A lone histidine lies at the edge of this site on a PilZ domain-containing protein from Geobacteraceae, beside an acidic loop and the strand that leads out of it. The binder is an antibody Fv with a heavy chain (HC) and a light chain (LC), each numbered sequentially. All structures and outcomes here are computed predictions, and none comes from an assay.

Target: MYKEKRNFARLALHAKANIHVDDEMVEAEVENLSMKGVFVTSARKMEIEDKVSVTIYHTLTPQILCDLKAKVVRVTDRGMGLQFEKTLLD

Starting design: VH: EVQLVESGGGLVQPGGSLRLSCAASGFTFSDDDMHWVRQAPGQGLEWVAYINPKEGSPSYADSVKGRFTISADTSKNTAYLQMNSLRAEDTAVYYCARTVFYRYDNVLRISGIYWGQGTLVTVSS VL: DIQMTQSPSSLSASVGDRVTITCRASQSFFTAFAWYQQKPGKAPKLLIYSNSKLQSGVPSRFSGSRSGTDFTLTISSLQPEDFATYYCQQYDFLRGPWTFGQGTKVEIK

In silico complex, binder last:
């Protein structure tokens, strides 16, 4: 479905993330995307070590780029960094 | 107010087919995911299938894969469960259920889970 | 697959008793739990969702909590209308599959 190897820097230009935990889904903007993780801009932030599910999708050609489990590893005033449980290469 | 009404249950012989319907009303949101859950006589609850009517991406329990098909008709606000190759162990009350959502800021949150009253399917010679 | 072990399978209690039902998931996950009450011939009734949120119209004597993979339903003071079978459920936001515990039958003396 997705896990195609692509230039992630180029895909991040038009990517968004849906971050799921419990009964909540946070819609966030992708700022940086790599094989190991993603940094998103979001008013709603989780706490470091929170475990989440992340769906990253392309907005212009609505297409799921990845759908992975992740952990919050960084929180800033603008957003948060998520570390994927497995790299996008598996 | 959210209301779910199942229909289409009945008596059918093994190997037969039956189509269940779940009519939904009272929605004000695009949070229209539908589940089917069944309960065999004297048994607990078993999840059967899921579909998002807008996305049309179904998922099935292993016990029914290849035999059951879930679908949706958004114009009728109705989900369907087509049950083929029925077996005695498929005898159960079948419920449809739906999660309901609301949004604030950049967050979508579950506000409830609603169930219909159920429809009985009996698979017997 | 995630397995849910619900205990006890049945219990007997008197009106006014504090009742505790426990559900344990086979592994840690990023999902939420719900609790249902079911009376004979009726559909399951949602009591608790998102681990501890009380559904509208449900009496405050019902409460839910989570500690790791352990999820607990508590009825602080059992009432005559509370005799029923209770089920736990785990769910992952919008995604299937849902997993249910096998149920706990609560009988009132």
């Amino acid at each position: 479905m997705y896990k195609e190897k692509r230039n992630f820097a180029r895909l991040a230009l038009h990517a968004k993330a849906n971050i799921h935990v419990d009964d909540e889904m946070v819609e966030a903007e992708v700022e940086n995307l790599s094989m190991k993780g993603v940094f998103v801009t979001s008013a709603r932030k989780m706490e470091i070590e929170d475990k989440v599910s992340v769906t990253i999708y392309h907005t212009l050609t609505p297409q799921i780029l990845c759908d992975l489990k992740a952990k919050v590893v960084r929180v800033t005033d603008r957003g948060m960094g998520l570390q994927f449980e497995k790299t996008l290469l598996d | 107010e959210v209301q779910l009404v199942e229909s289409g249950g009945g008596l059918v012989q093994p190997g037969g087919s039956l189509r269940l319907s779940c009519a939904a009303s009272g929605f004000t949101f695009s949070d229209d995911d539908m589940h089917w859950v069944r309960q065999a006589p004297g048994q607990g609850l078993e999840w059967v299938a899921y579909i998002n009517p807008k996305e049309g991406s179904p998922s099935y329990a292993d016990s029914v894969k290849g035999r059951f098909t879930i679908s949706a008709d958004t114009s009728k606000n109705t989900a369907y469960l087509q049950m083929n190759s029925l077996r005695a162990e498929d005898t159960a009350v079948y419920y449809c259920a739906r999660t309901v959502f609301y949004r604030y800021d950049n967050v979508l949150r579950i506000s409830g889970i609603y169930w219909g009253q159920g429809t009985l399917v009996t698979v017997s010679s | 697959d995630i397995q849910m072990t619900q205990s006890p399978s049945s219990l007997s209690a008197s009106v006014g008793d504090r009742v505790t039902i426990t559900c344990r998931a086979s592994q840690s996950f990023f999902t939420a739990f719900a609790w249902y009450q079911q009376k004979p011939g009726k559909a399951p009734k949602l009591l608790i969702y998102s681990n501890s949120k009380l559904q509208s119209g449900v009496p405050s004597r019902f409460s839910g909590s989570r500690s790791g993979t352990d999820f607990t339903l508590t009825i602080s003071s059992l009432q005559p209308e509370d005799f029923a079978t209770y089920y736990c459920q785990q769910y992952d936001f919008l995604r299937g599959p849902w997993t249910f515990g096998q149920g706990t039958k609560v009988e009132i003396k």

At the start, CDR-H3 runs along the target's D23 to E27, with HC N106, L108 and I110 making backbone hydrogen bonds and HC R103 pairing with E27. LC F93 rests on the target's histidine, H20, and LC R95 pairs with target D67.

Round 1 applies HC N106A and LC F30V, and predicted binding goes down. The model cannot place the variant reliably. Alanine lacks the CDR-H3 amide that hydrogen-bonds to target S42 and the E27 backbone, and valine shortens a CDR-L1 side chain lying on target K51, V52 and K69. Either could matter.

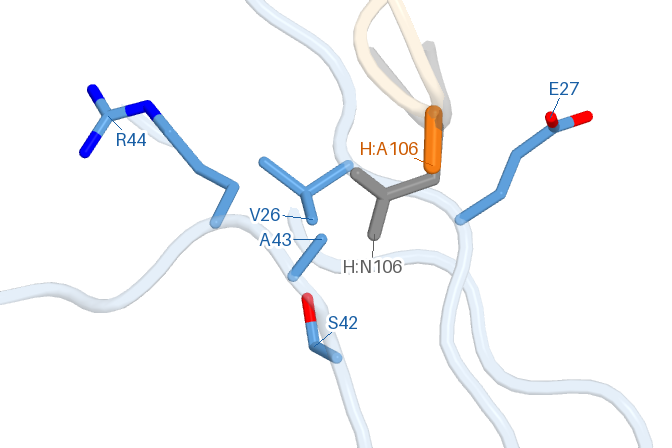
HC N106A near target E27 and S42, with the old side chain in gray, the new in orange and target residues in blue. Here and below, any dashes link polar atoms that lie close in one sampled model; some don't hold up in repeat predictions, and the text doesn't count them.

In round 2, HC V107Y with LC T31H is predicted to bind worse than the working design, and its placement is uncertain. HC V107 sits against target E24 and R44, where a ring may be too bulky. LC T31 has no steady contact to lose.

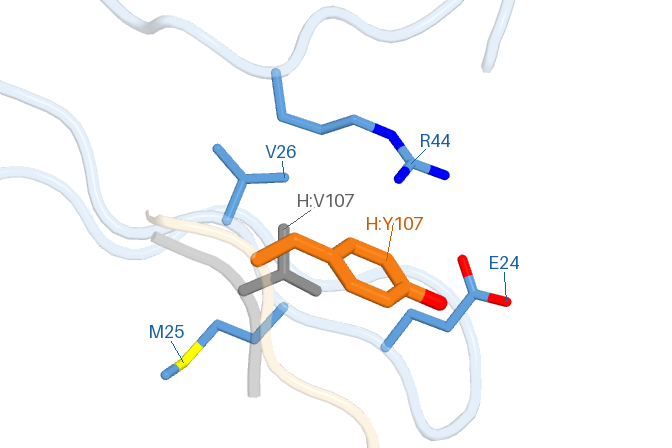
HC V107Y beside target E24 and R44.

Round 3 combines HC R103Y and HC V107S, and the computed verdict is strongly destabilizing for binding. No dependable pose emerges. Tyrosine cannot replace the arginine's salt bridge to target E27, while serine changes the contact with target E24 and R44.

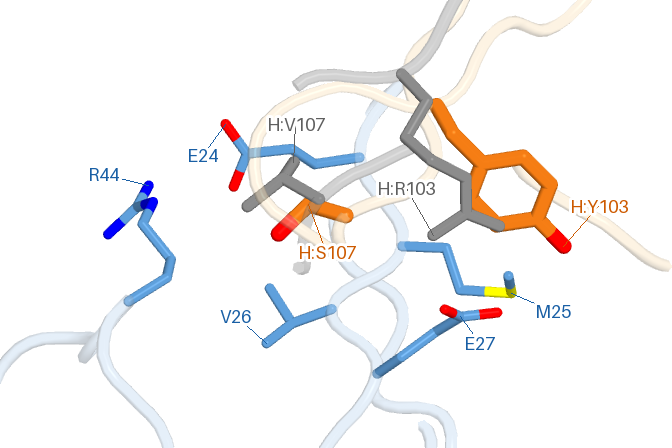
HC R103Y and V107S superposed on the earlier pose, near target E24, E27 and R44.

With HC R103T and LC F93Y in round 4, predicted binding falls sharply and the docking is unresolved. The charge facing target E27 is gone again, and a hydroxyl is added to the ring lying on target H20, D23, E24 and M25.

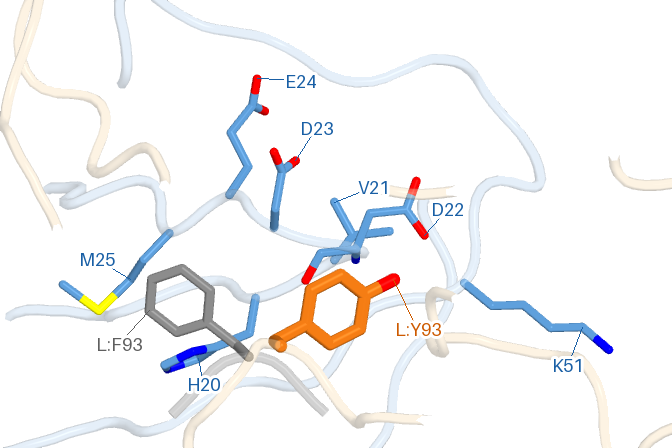
LC F93Y superposed on the earlier pose, near target H20, D23 and M25.

Round 5's variant, HC Y104I with LC R95Y, is judged a weaker binder by the model, which finds no firm placement. HC Y104 makes no lasting contact, so losing the CDR-L3 salt bridge to target D67 is the likelier cause.

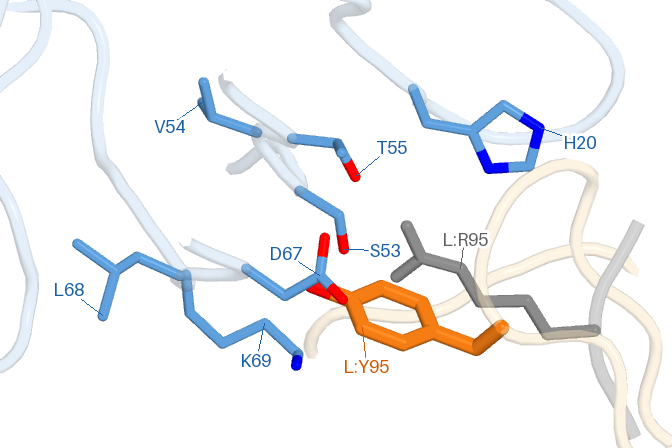
LC R95Y near target H20, S53 and D67.

Round 6 brings HC V107S and LC L94K, a change predicted to stabilize binding. Serine still touches target R44 and now hydrogen-bonds to E24, so a small polar group seems to suit these charged neighbors. The lysine only grazes target T55, and HC L108 gains contact with target E27. Both edits enter the working design, and the result points to HC R103Y as the trouble in round 3.

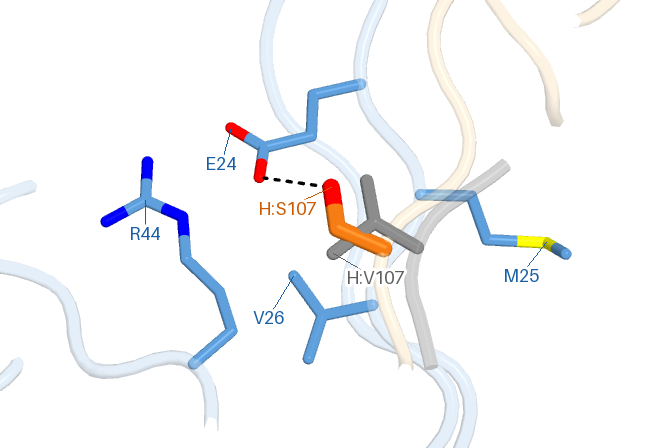
HC V107S beside target E24 and R44.

When round 7 applies HC I110M and LC R95W, expected binding drops steeply, with no trustworthy pose. HC I110 bonds to target D23 through its backbone, which a β-branched side chain may help hold extended. LC R95 only brushes target Y57 and I64 at this stage, so its contacts explain little.

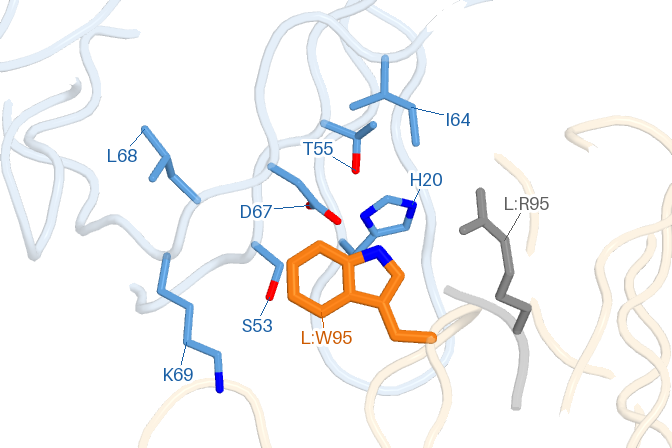
LC R95W near target T55, I64 and D67.

The round 8 variant, HC Y104V with HC I110V, is predicted to bind better. HC V110 keeps both the branching and the backbone bond to target D23, and also nestles against that residue. HC V104 stays out of contact. Some contacts lapse, including a salt bridge from HC R109 to target D23, so the gain is only partly explained. Both edits carry forward.

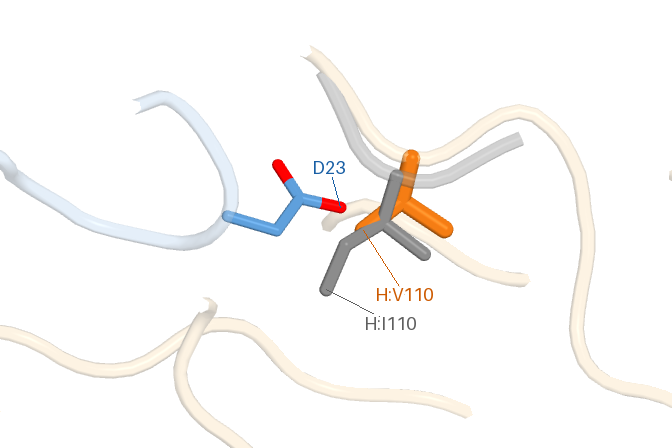
HC I110V beside target D23.

Round 9 pairs HC E55L with LC R95V, and the modelled effect on binding is unfavorable. HC position 55, in CDR-H2, has no steady contact before or after. Valine forfeits the salt bridge that LC R95 is again making with target D67, and framework residue LC R66 loses its own with target D22. The working design stands.

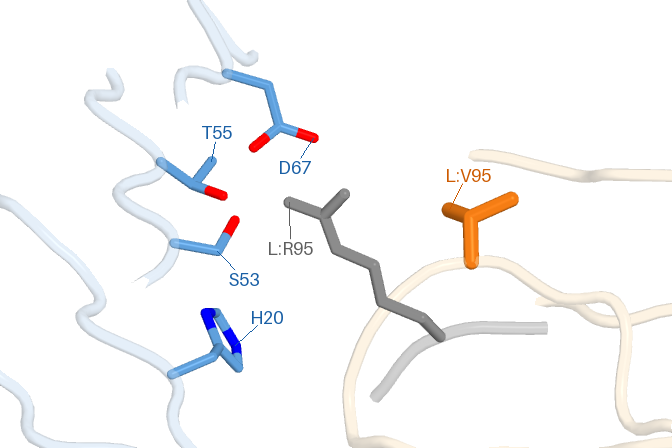
LC R95V near target S53 and D67.

If HC D33W and LC F30M are applied, as in round 10, predicted binding stays about flat. Methionine trades the phenylalanine's contact with target S53 for K51 and V52, keeps K69, and adds a backbone hydrogen bond to D22. HC position 33, in CDR-H1, engages nothing either way. Neither edit is adopted here.

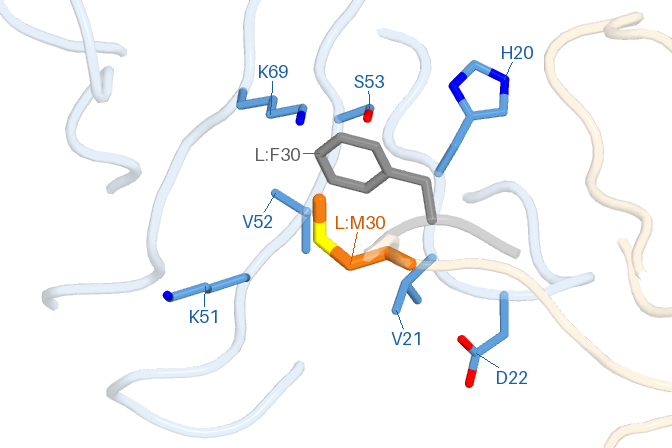
LC F30M near target D22, K51, V52 and K69.

Round 11 tests HC E55L with LC F30M, and the model rates its binding above the working design's. LC M30 gives up the packing on target S53 and K69 but again bonds to the D22 backbone. LC D92 gains a hydrogen bond to target H20, and HC L108 returns to target E27. HC L55 makes no steady contact, and the credit cannot be divided. Both edits are kept, which makes LC R95V the likelier culprit in round 9.

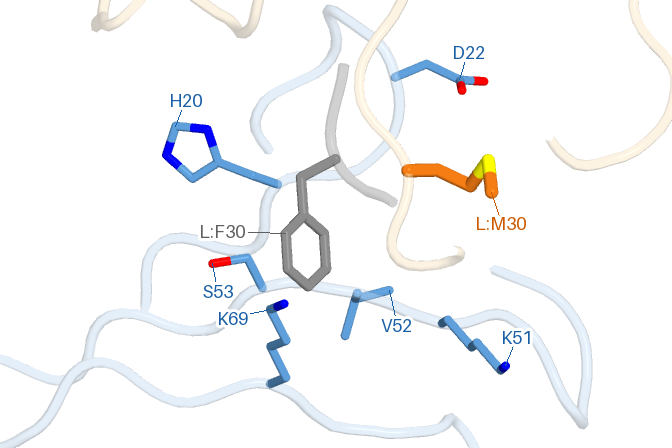
LC F30M near target D22, S53 and K69.

Round 12 introduces HC S107N and LC R95Y, with a predicted verdict of severely weakened binding and no settled pose. Asparagine may fit less well than serine between target E24 and R44. The edited arginine, which in the working design now lies on target H20 and hydrogen-bonds to S53, has a reach that tyrosine may not reproduce.

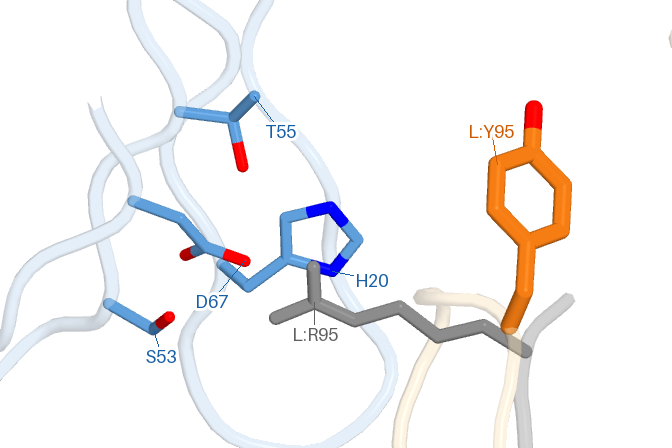
LC R95Y superposed on the earlier pose, near target H20 and S53.

With LC F93Y and LC R95K in round 13, computed binding declines. Tyrosine stays on target H20 and bonds to the D22 backbone, but leaves D23 and M25. The new lysine holds no steady contact, suggesting that charge alone cannot substitute for arginine. LC K94 picks up target D67, but the hydrogen bonds from HC V110 to target D23 and from LC D92 to target H20 disappear.

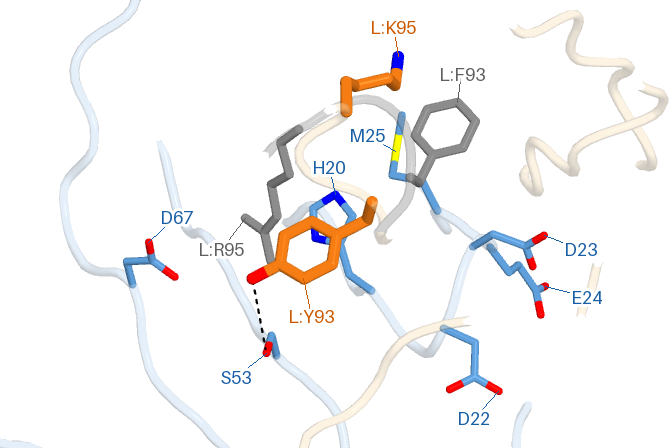
LC F93Y and R95K near target H20, D23, M25 and S53.

In round 14, LC N51K with LC F93Y is predicted to bind far worse. In CDR-L2, lysine turns a faint contact with target D22 into a salt bridge, but LC R66 loses that same partner, so the pairing may simply change hands. Tyrosine hydrogen-bonds to the target's D23 backbone, and both it and LC R95 leave H20.

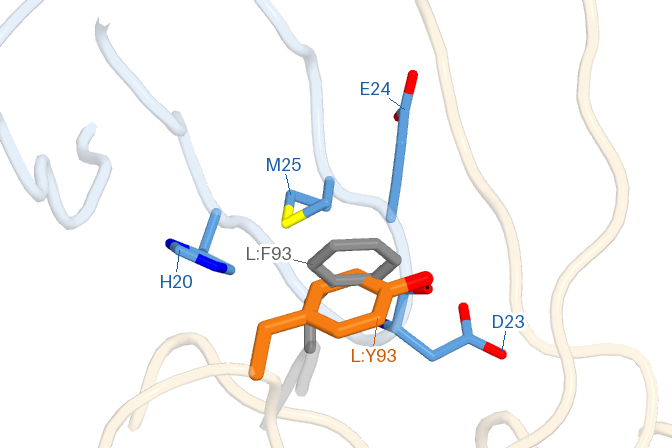
LC F93Y near target H20, D23 and M25, with the old binder superposed on the new pose.

Round 15's change is LC M30K with LC D92V, and the model finds it destabilizing for binding. Lysine reaches target S53 and pairs with D67, but the backbone bond to D22 goes. Valine cannot make the aspartate's hydrogen bond to target H20, and LC R95 lets go of H20 and S53. The new salt bridge apparently fails to repay these losses.

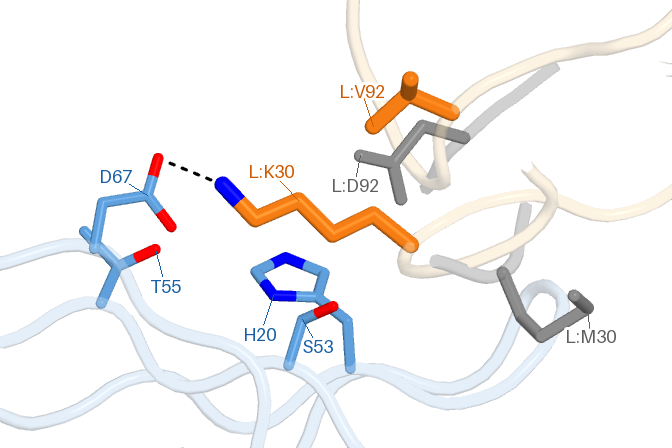
LC M30K and D92V near target H20, S53 and D67, with the old binder superposed on the new pose.

Applying HC R103Y and LC F29L in round 16 sends predicted binding far down. The antibody docks differently, with the tyrosine on target Y2, K5, R6 and A9 and its position's salt bridge to E27 gone. Leucine loses the phenylalanine's contact with target K69. Together with rounds 3 and 4, this suggests that HC R103 helps fix the pose.

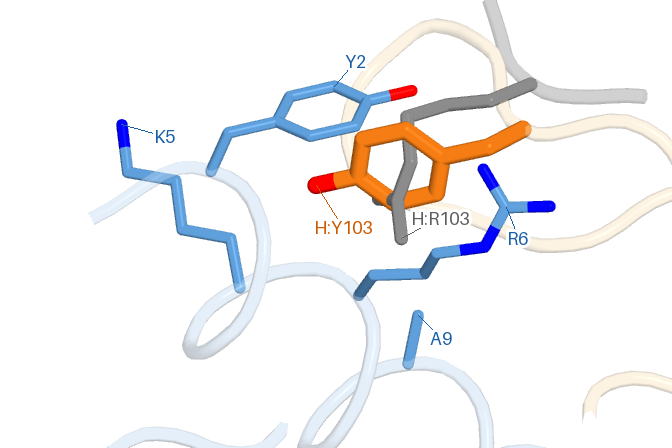
HC R103Y near target Y2, K5, R6 and A9, with the old binder superposed on the new pose.

The round 17 variant, HC N106L with LC Y91K, is judged far weaker in predicted binding and cannot be docked with certainty. Leucine has no polar group for target S42 or the E27 and R44 backbones. Lysine removes a CDR-L3 tyrosine that both covers and hydrogen-bonds to target D23.

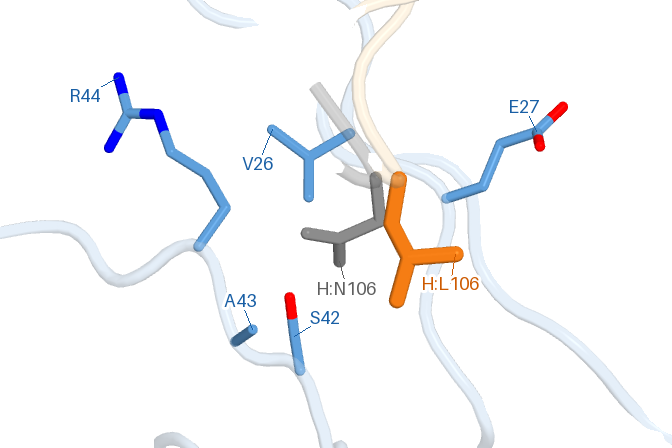
HC N106L near target E27, S42 and R44.

The best design overall is that of round 11, carrying HC E55L, Y104V, V107S and I110V with LC F30M and L94K. Its interface is modelled with confidence, and it is predicted to bind far better than the start.

Final design: VH: EVQLVESGGGLVQPGGSLRLSCAASGFTFSDDDMHWVRQAPGQGLEWVAYINPKLGSPSYADSVKGRFTISADTSKNTAYLQMNSLRAEDTAVYYCARTVFYRVDNSLRVSGIYWGQGTLVTVSS VL: DIQMTQSPSSLSASVGDRVTITCRASQSFMTAFAWYQQKPGKAPKLLIYSNSKLQSGVPSRFSGSRSGTDFTLTISSLQPEDFATYYCQQYDFKRGPWTFGQGTKVEIK

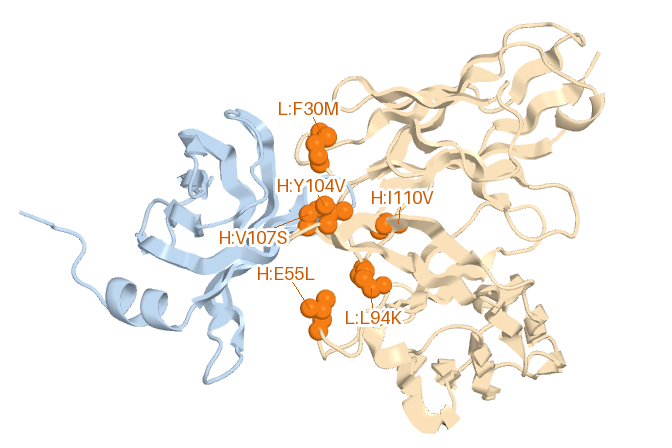
The whole final complex, with the target in pale blue, the binder in pale orange and side chains that differ from the start as orange spheres.

The predictions favor a binder that follows the target's exposed backbone, with HC positions 106, 108 and 110 bonding to E27, M25 and D23, and LC position 30 to D22. On the HC they favor arginine at 103 for target E27, asparagine at 106 for S42 and the nearby backbone, a small hydroxyl at 107 for E24, and a compact branched residue at 110. On the LC, target H20 is best served by D92, F93 and R95, while Y91 and S50 hydrogen-bond to target D23 and R66 pairs with target D22.

The changes to avoid, by these predictions, are replacing HC R103, HC N106 or LC R95 (even with lysine), putting larger side chains at HC 107, adding a hydroxyl to LC F93, and buying a new salt bridge at the cost of existing contacts. Every edit came paired with another, so these single-position preferences remain inferences.